User: Which surface does this nanobody cover on its target, an ArsR family transcriptional regulator from Alphaproteobacteria?

Target: MTADSAFLAHLKEDRRLVVLRLLKEAGGSANDSILEVGLQQLGHRRGLTREVVRTELEWLKERRLVTLEMFKDTVMVASITARGASVADGHEKVEGVKVPSIF

Starting nanobody: QVQLQESGGGLVQAGGSLRLSCTVSGRSINDGFYGWFRQAAGKGREFVAAMRGRLGLTYHTDSVKGRFTISKDSAKNTMYLQMNSLKPEDTAVYYCAHSDDIGFLYDPEDADNWGQGTQVTVSS

Folding the sequences together gives this model.
Amino acid sequence: MTADSAFLAHLKEDRRLVVLRLLKEAGGSANDSILEVGLQQLGHRRGLTREVVRTELEWLKERRLVTLEMFKDTVMVASITARGASVADGHEKVEGVKVPSIF
Amino acid sequence: QVQLQESGGGLVQAGGSLRLSCTVSGRSINDGFYGWFRQAAGKGREFVAAMRGRLGLTYHTDSVKGRFTISKDSAKNTMYLQMNSLKPEDTAVYYCAHSDDIGFLYDPEDADNWGQGTQVTVSS
Repeated sequence: MTADSAFLAHLKEDRRLVVLRLLKEAGGSANDSILEVGLQQLGHRRGLTREVVRTELEWLKERRLVTLEMFKDTVMVASITARGASVADGHEKVEGVKVPSIF
Repeated sequence: QVQLQESGGGLVQAGGSLRLSCTVSGRSINDGFYGWFRQAAGKGREFVAAMRGRLGLTYHTDSVKGRFTISKDSAKNTMYLQMNSLKPEDTAVYYCAHSDDIGFLYDPEDADNWGQGTQVTVSS
């Protein structure tokens, strides 16, 4: 069964915002394993893998919302940028990232 | 098993306010997604508002944004929908729902549990 492309886009948009907010909660940085667990706890359970998490992190890096560092080819660490924090707080909009509710 | 109980529906004049409550048993209100859907006569269930149990994230459909506020009381394990500036087009049966998967915001069939519904009627 093929997922609706609009649903997949909305899912990715929410996932990206959640990643940015998890990074802020963690004091600015977290590794991909911690982010994977956090995403699962926050409703992204079906089809979530380490590779999906890394794909979202690369997407965020391309838009300068995070920086990425690999340790020994096994651990990817993401650090939120000032732009990423602005997007997470709703002060800046980036196509492909869910705009947070004000409530 | 997760059970959801709505209350607070009723008849109200246009421009008025109501607060709906959804009491959750069998699960913490802080785990997963909880939300409100509504069903007008002859229509399918449509998304109204939802909250994630963590990170302060809430979601609202455009037609209620600024008028409806979703919130929770963790001590009472209860979710609320504060509805202000009500309009006749808000008339519907309102349901609370629970899911562990974000998909339910986009497809009601993805909800894991539903309440029984509470009628809200807005007269002009």

Model: It covers a helical face running from target Phe7 past Asp14 to Arg21, the stretch from Leu42 to Arg46, and a loop carrying Lys98 and Ser101. The binder reaches these mainly through its CDR2 and CDR3 loops. Numbering is sequential along each chain, with no antibody scheme. All structures and outcomes here are computed, and none is measured.

User: Would you expect Leu57Thr to help this binder engage the target?

Model: Yes, it is predicted to help, and this mutant becomes the best design so far. In CDR2, leucine lies against target Arg21, whereas threonine rests on target Lys98. A smaller, polar side chain may fit more comfortably among these charged neighbours.

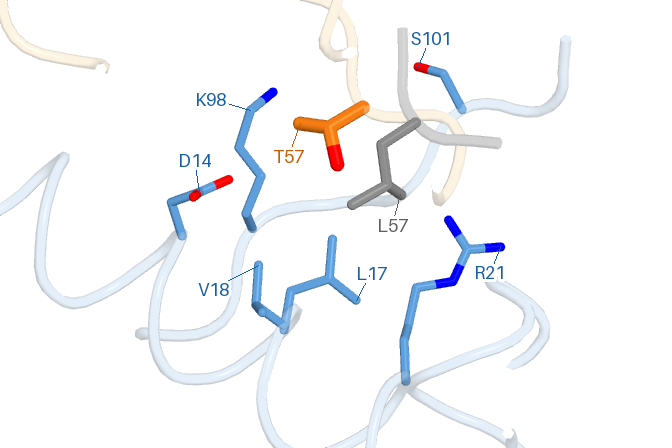
Leu57Thr near target Arg21 and Lys98, with the old side chain gray, the new one orange and target residues blue. Throughout, dashed lines are the polar contacts of just the one model drawn; the text counts only contacts that most of the models share.

User: Evaluate Gly56Arg, Asp101Asn and Tyr106Leu together: better binder, worse binder, or equivalent?

Model: A far worse binder by prediction, with no reliable placement on the target. Before the swaps, binder Gly56 shares a backbone hydrogen bond with target Ser101. In CDR3, Asp101 forms a salt bridge with target Arg46, and Tyr106 touches target Phe7 and His10. Any of the three swaps could be responsible.

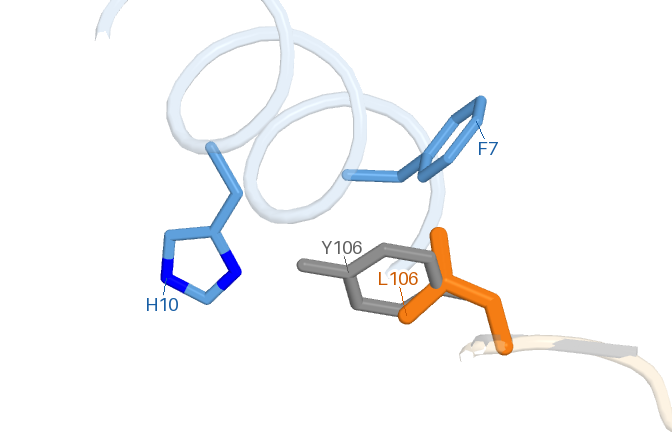
Tyr106Leu overlaid on the earlier pose, beside target Phe7 and His10.

User: Could Phe33Ser, Arg52Lys and Tyr59Gly give the binder a tighter hold?

Model: No, the predicted hold is far looser, and no dependable pose emerges. Binder Arg52 and Tyr59, both in CDR2, normally converge on target Asp14 through a salt bridge and a hydrogen bond, while Phe33 in CDR1 grazes target Leu42 and Gly43. Disturbing both partners of Asp14 is a plausible cause, though the swaps cannot be separated.

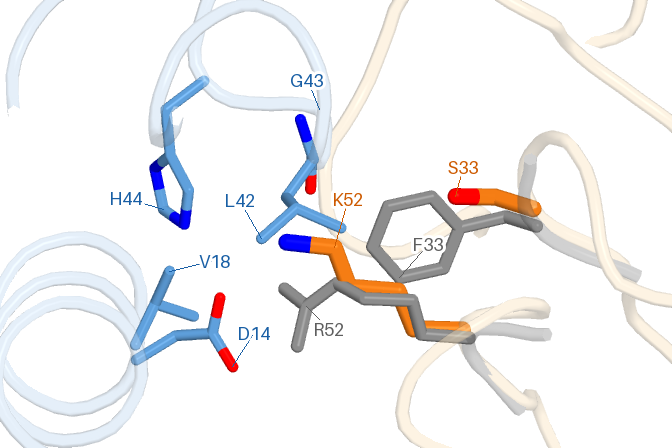
Arg52Lys and Phe33Ser overlaid on the earlier pose, near target Asp14, Leu42 and Gly43.

User: Would you expect Tyr59Arg alone to help?

Model: No, it is expected to hinder engagement severely, leaving the binder's position uncertain. Tyrosine hydrogen-bonds to target Asp14 and leans on target Lys98. Arginine could in principle pair with the aspartate, but it lacks the ring and may be repelled by the lysine.

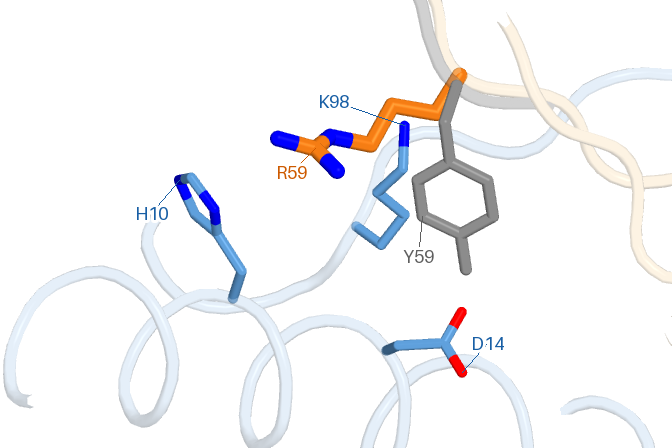
Tyr59Arg overlaid on the earlier pose, among target His10, Asp14 and Lys98.

User: Is Arg52Gln better, worse or equivalent?

Model: Worse in the prediction, with no trustworthy pose. Arginine both pairs with target Asp14 and donates a hydrogen bond to the backbone of target Leu42. Glutamine is shorter and neutral, so it probably cannot do both jobs.

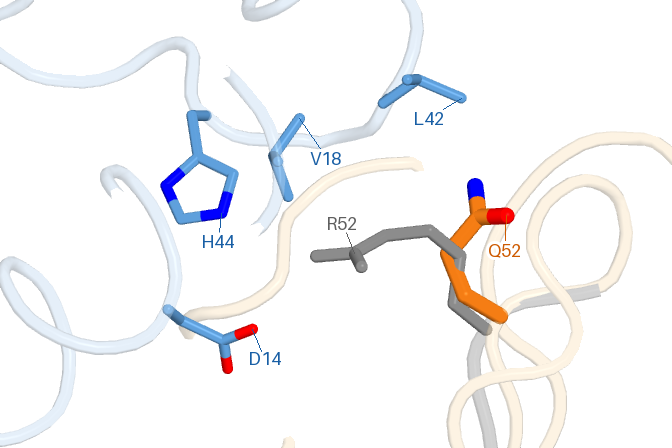
Arg52Gln with target Asp14, Val18, Leu42 and His44.

User: Could Tyr106Thr tighten the hold?

Model: No, the modelled hold is looser. Tyrosine lies against target Phe7 and His10 and hydrogen-bonds to the latter, while threonine keeps only Phe7. Binder Ile102 gains packing against target Gly43, but this apparently does not make up for uncovering His10.

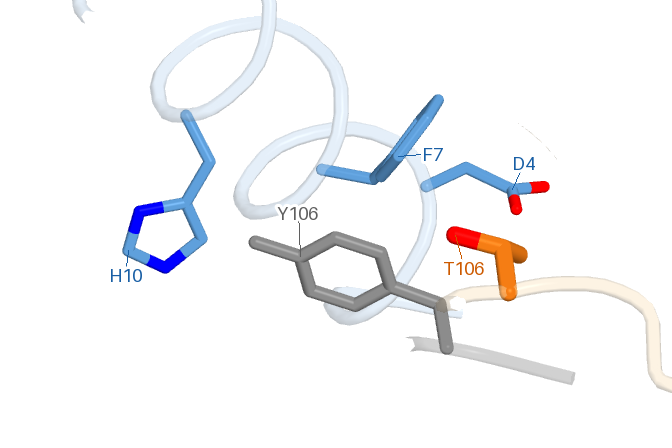
Tyr106Thr near target Asp4, Phe7 and His10.

User: Should Phe33Tyr help the binder engage?

Model: No, it is predicted to hinder engagement greatly, and the binder cannot be placed with confidence. Phenylalanine only brushes target Leu42 and Gly43, so its contacts do not explain so large an effect. Perhaps the added hydroxyl has no room.

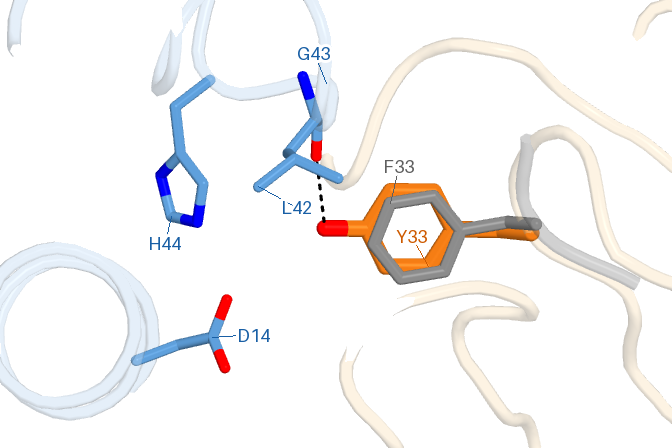
Phe33Tyr near target Leu42, Gly43 and His44.

User: Evaluate Leu55Thr, Gly56Gln and Tyr106Gln: better, worse or equivalent?

Model: Far worse as computed, with no convincing pose. Binder Leu55 normally contacts target Arg21, Gly56 bonds to the backbone of target Ser101, and Tyr106 covers target Phe7 and His10. Both loops change at once, so no single swap can be blamed.

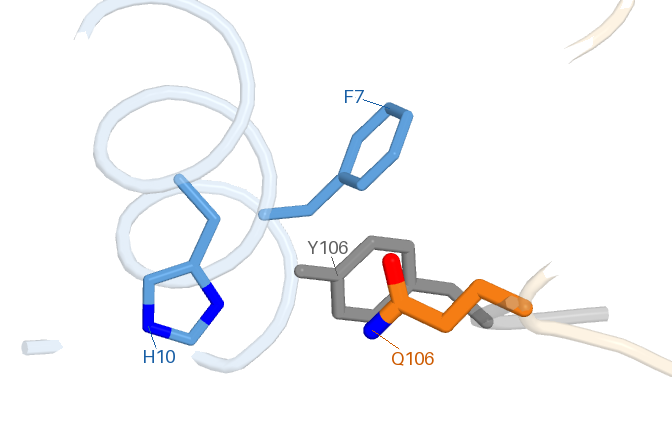
Tyr106Gln overlaid on the earlier pose, beside target Phe7 and His10.

User: Could Thr58Pro give a tighter hold?

Model: No, a far looser one is predicted, and the pose is unresolved. This CDR2 threonine hydrogen-bonds to target Lys98 through its backbone, bonds to target Ser101 and touches target Phe103. Proline lacks both the hydroxyl and the amide hydrogen, and its ring may distort the backbone here.

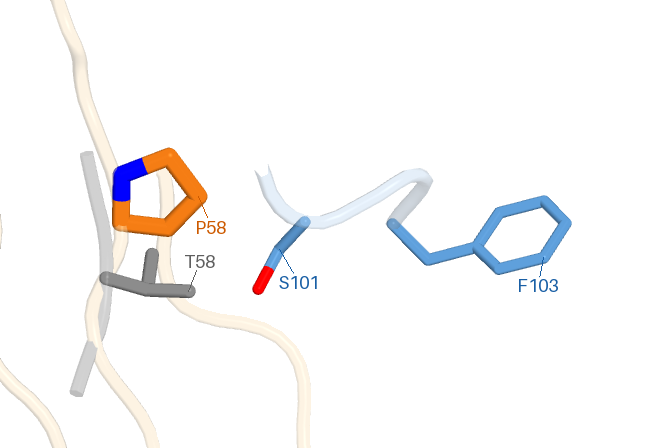
Thr58Pro beside target Ser101 and Phe103.

User: Would you expect Tyr34Met, Leu105Met and Tyr106Asp to help?

Model: Yes, they are predicted to help greatly, and all three join Thr57 in the best design so far. In CDR3, Leu105 has no lasting contact, but Met105 settles against target Phe7 and His10, the patch Tyr106 otherwise covers. Asp106 still touches Phe7 and adds a salt bridge to target Arg46, despite the like charge of target Asp4 nearby. Position 34 in CDR1 makes no consistent contact either way.

CDR2 contacts shift too. Among the changes, binder Leu55 gains target Leu17 and Tyr59 gains target His10, while Arg54 loses its salt bridge to target Glu25. Methionine may take over the aromatic patch and free position 106 for charge pairing, but no swap is tested alone.

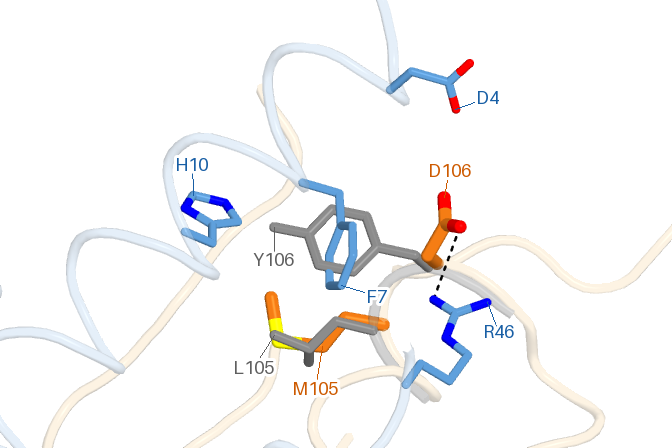
Tyr106Asp and Leu105Met near target Asp4, Phe7, His10 and Arg46, with the old binder overlaid on the new pose.

User: Does Gly53Ile make a better, worse or equivalent binder?

Model: A better one by prediction, so the swap is carried forward. Neither residue at this CDR2 position touches the target consistently. Binder Arg52 even loses its packing against target Leu42, and Gly56 a hydrogen bond to target Ser101, so the contacts do not explain the gain. Replacing a flexible glycine might steady the loop.

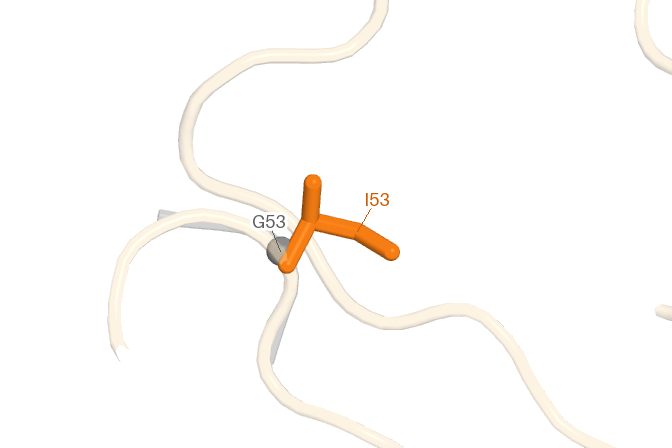
Gly53Ile, with no target residue close enough to draw.

User: Could Ser28Thr, Glu109Ser and Asp110Tyr tighten the hold?

Model: No, the computed hold is looser. Binder positions 28 in CDR1 and 109 in CDR3 make no stable contact before or after, while Tyr110 newly meets target Arg46. Despite added contacts around target Leu42, binder Leu55 lets go of target Leu17, Arg21 and Ser101. That trade may be the cost, whichever swap causes it.

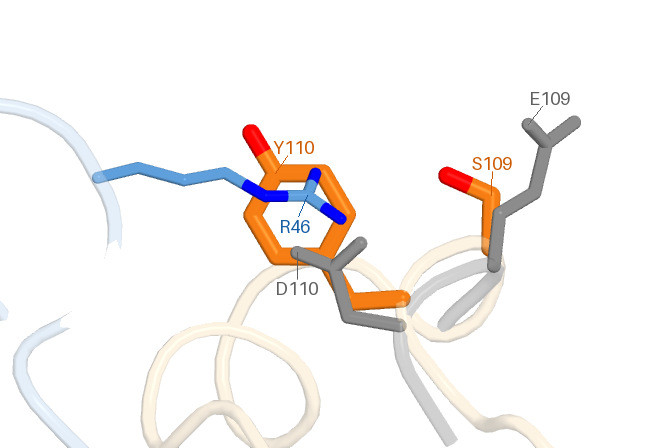
Asp110Tyr and Glu109Ser with target Arg46.

User: Would you expect Leu55Glu to help engagement?

Model: No, it is predicted to hinder it badly. Leucine nestles against target Leu17 and Arg21 and shares a backbone hydrogen bond with target Ser101. Glutamate keeps Arg21 and forms a salt bridge with it, but loses the other two. Nonpolar packing and the backbone bond seem to be worth more here than a charge pair.

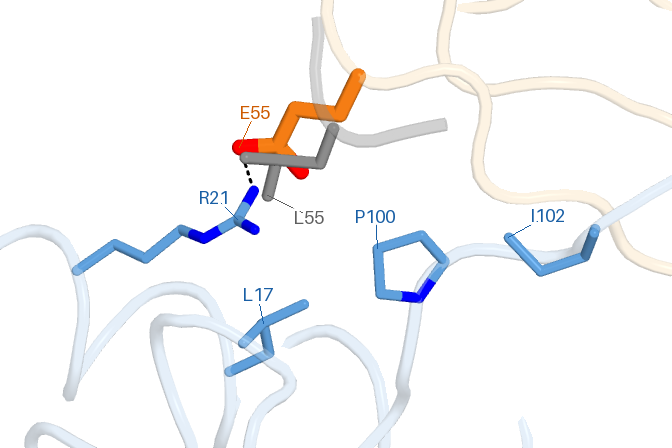
Leu55Glu near target Leu17, Arg21 and Pro100.

User: Evaluate Ile102Asn: better, worse or equivalent?

Model: Far worse as modelled, with no credible placement. This CDR3 isoleucine sits among target Leu11, Asp14 and His44, its backbone bonded to that of target Gly43. Asparagine is similar in size but polar, and probably a poor fit for that partly nonpolar niche.

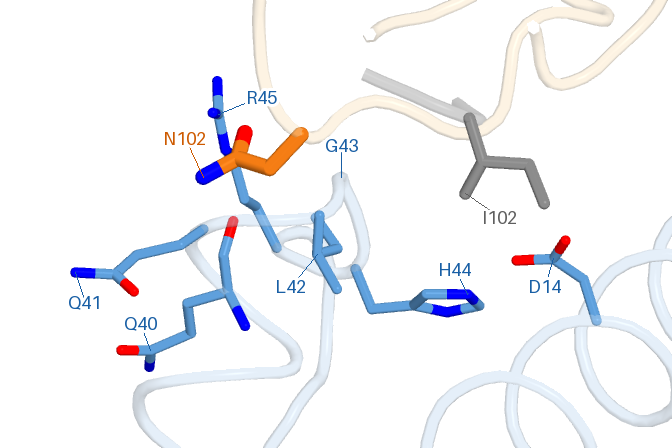
Ile102Asn overlaid on the earlier pose, near target Asp14, Gly43 and His44.

User: Could Thr58Tyr give a tighter hold?

Model: No, a looser hold is expected. The backbone bond to target Lys98 survives, and the ring adds packing against target Ser101 and Phe103. However, binder Leu55 loses target Leu17 and Ser101, and Asp106 no longer packs against target Ala3. The extra bulk may nudge the binder out of position.

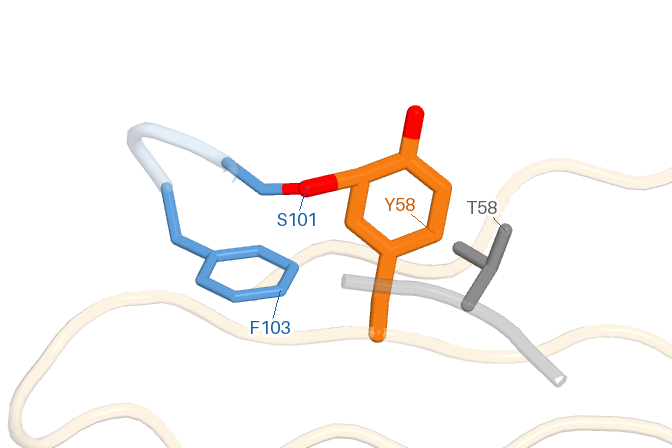
Thr58Tyr beside target Ser101 and Phe103.

User: Would you expect Thr57Asp to help?

Model: No, it is predicted to hinder engagement strongly. Where threonine simply rests on target Lys98, aspartate forms a salt bridge with it, but also brings negative charge close to target Asp14. Binder Leu55 loses target Leu17, Arg21 and Ser101 as other contacts grow around target Leu42. Repulsion from Asp14 may be displacing the loop.

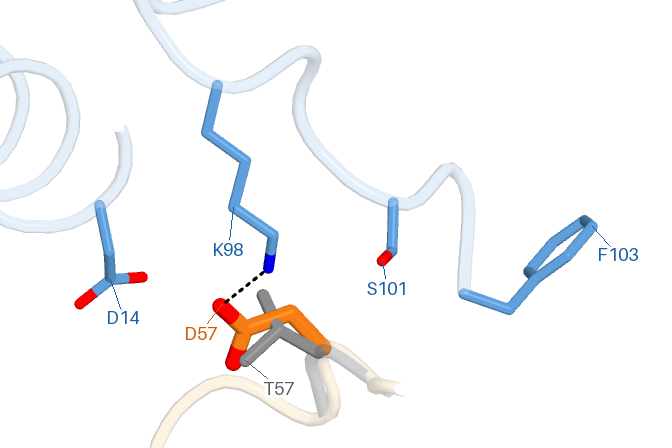
Thr57Asp near target Asp14 and Lys98, with the old binder overlaid on the new pose.

User: Which design is best overall, and what does this target want from a binder?

Model: The best carries Tyr34Met, Gly53Ile, Leu57Thr, Leu105Met and Tyr106Asp. It is predicted to be far better than the start, with a confidently modelled interface.

Final sequence: QVQLQESGGGLVQAGGSLRLSCTVSGRSINDGFMGWFRQAAGKGREFVAAMRIRLGTTYHTDSVKGRFTISKDSAKNTMYLQMNSLKPEDTAVYYCAHSDDIGFMDDPEDADNWGQGTQVTVSS

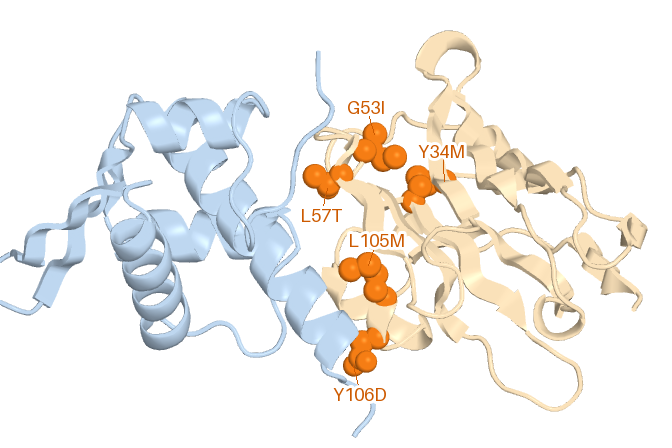
The whole final complex, with the target pale blue, the binder pale orange and side chains that differ from the start as orange spheres.

The predictions favor a binder that meets target Asp14 with arginine at 52 and tyrosine at 59. Around that polar centre they favor nonpolar side chains: Leu55 against target Leu17 and Arg21, and Ile102 against target Leu11 and His44. Met105 on target Phe7 and His10 and Asp106 paired with target Arg46 are favored as a set with Met34. Small, neutral threonines suit binder positions 57 and 58 beside target Lys98, while Phe33 and Ile53 are preferred for reasons the contacts leave open.

They disfavor acidic side chains at binder positions 55 and 57, proline or a bulky ring at 58, glutamine at 52, arginine at 59, tyrosine at 33 and asparagine at 102. In these predictions, a new salt bridge or extra packing does not pay when it pulls binder Leu55 away from target Leu17 and Ser101.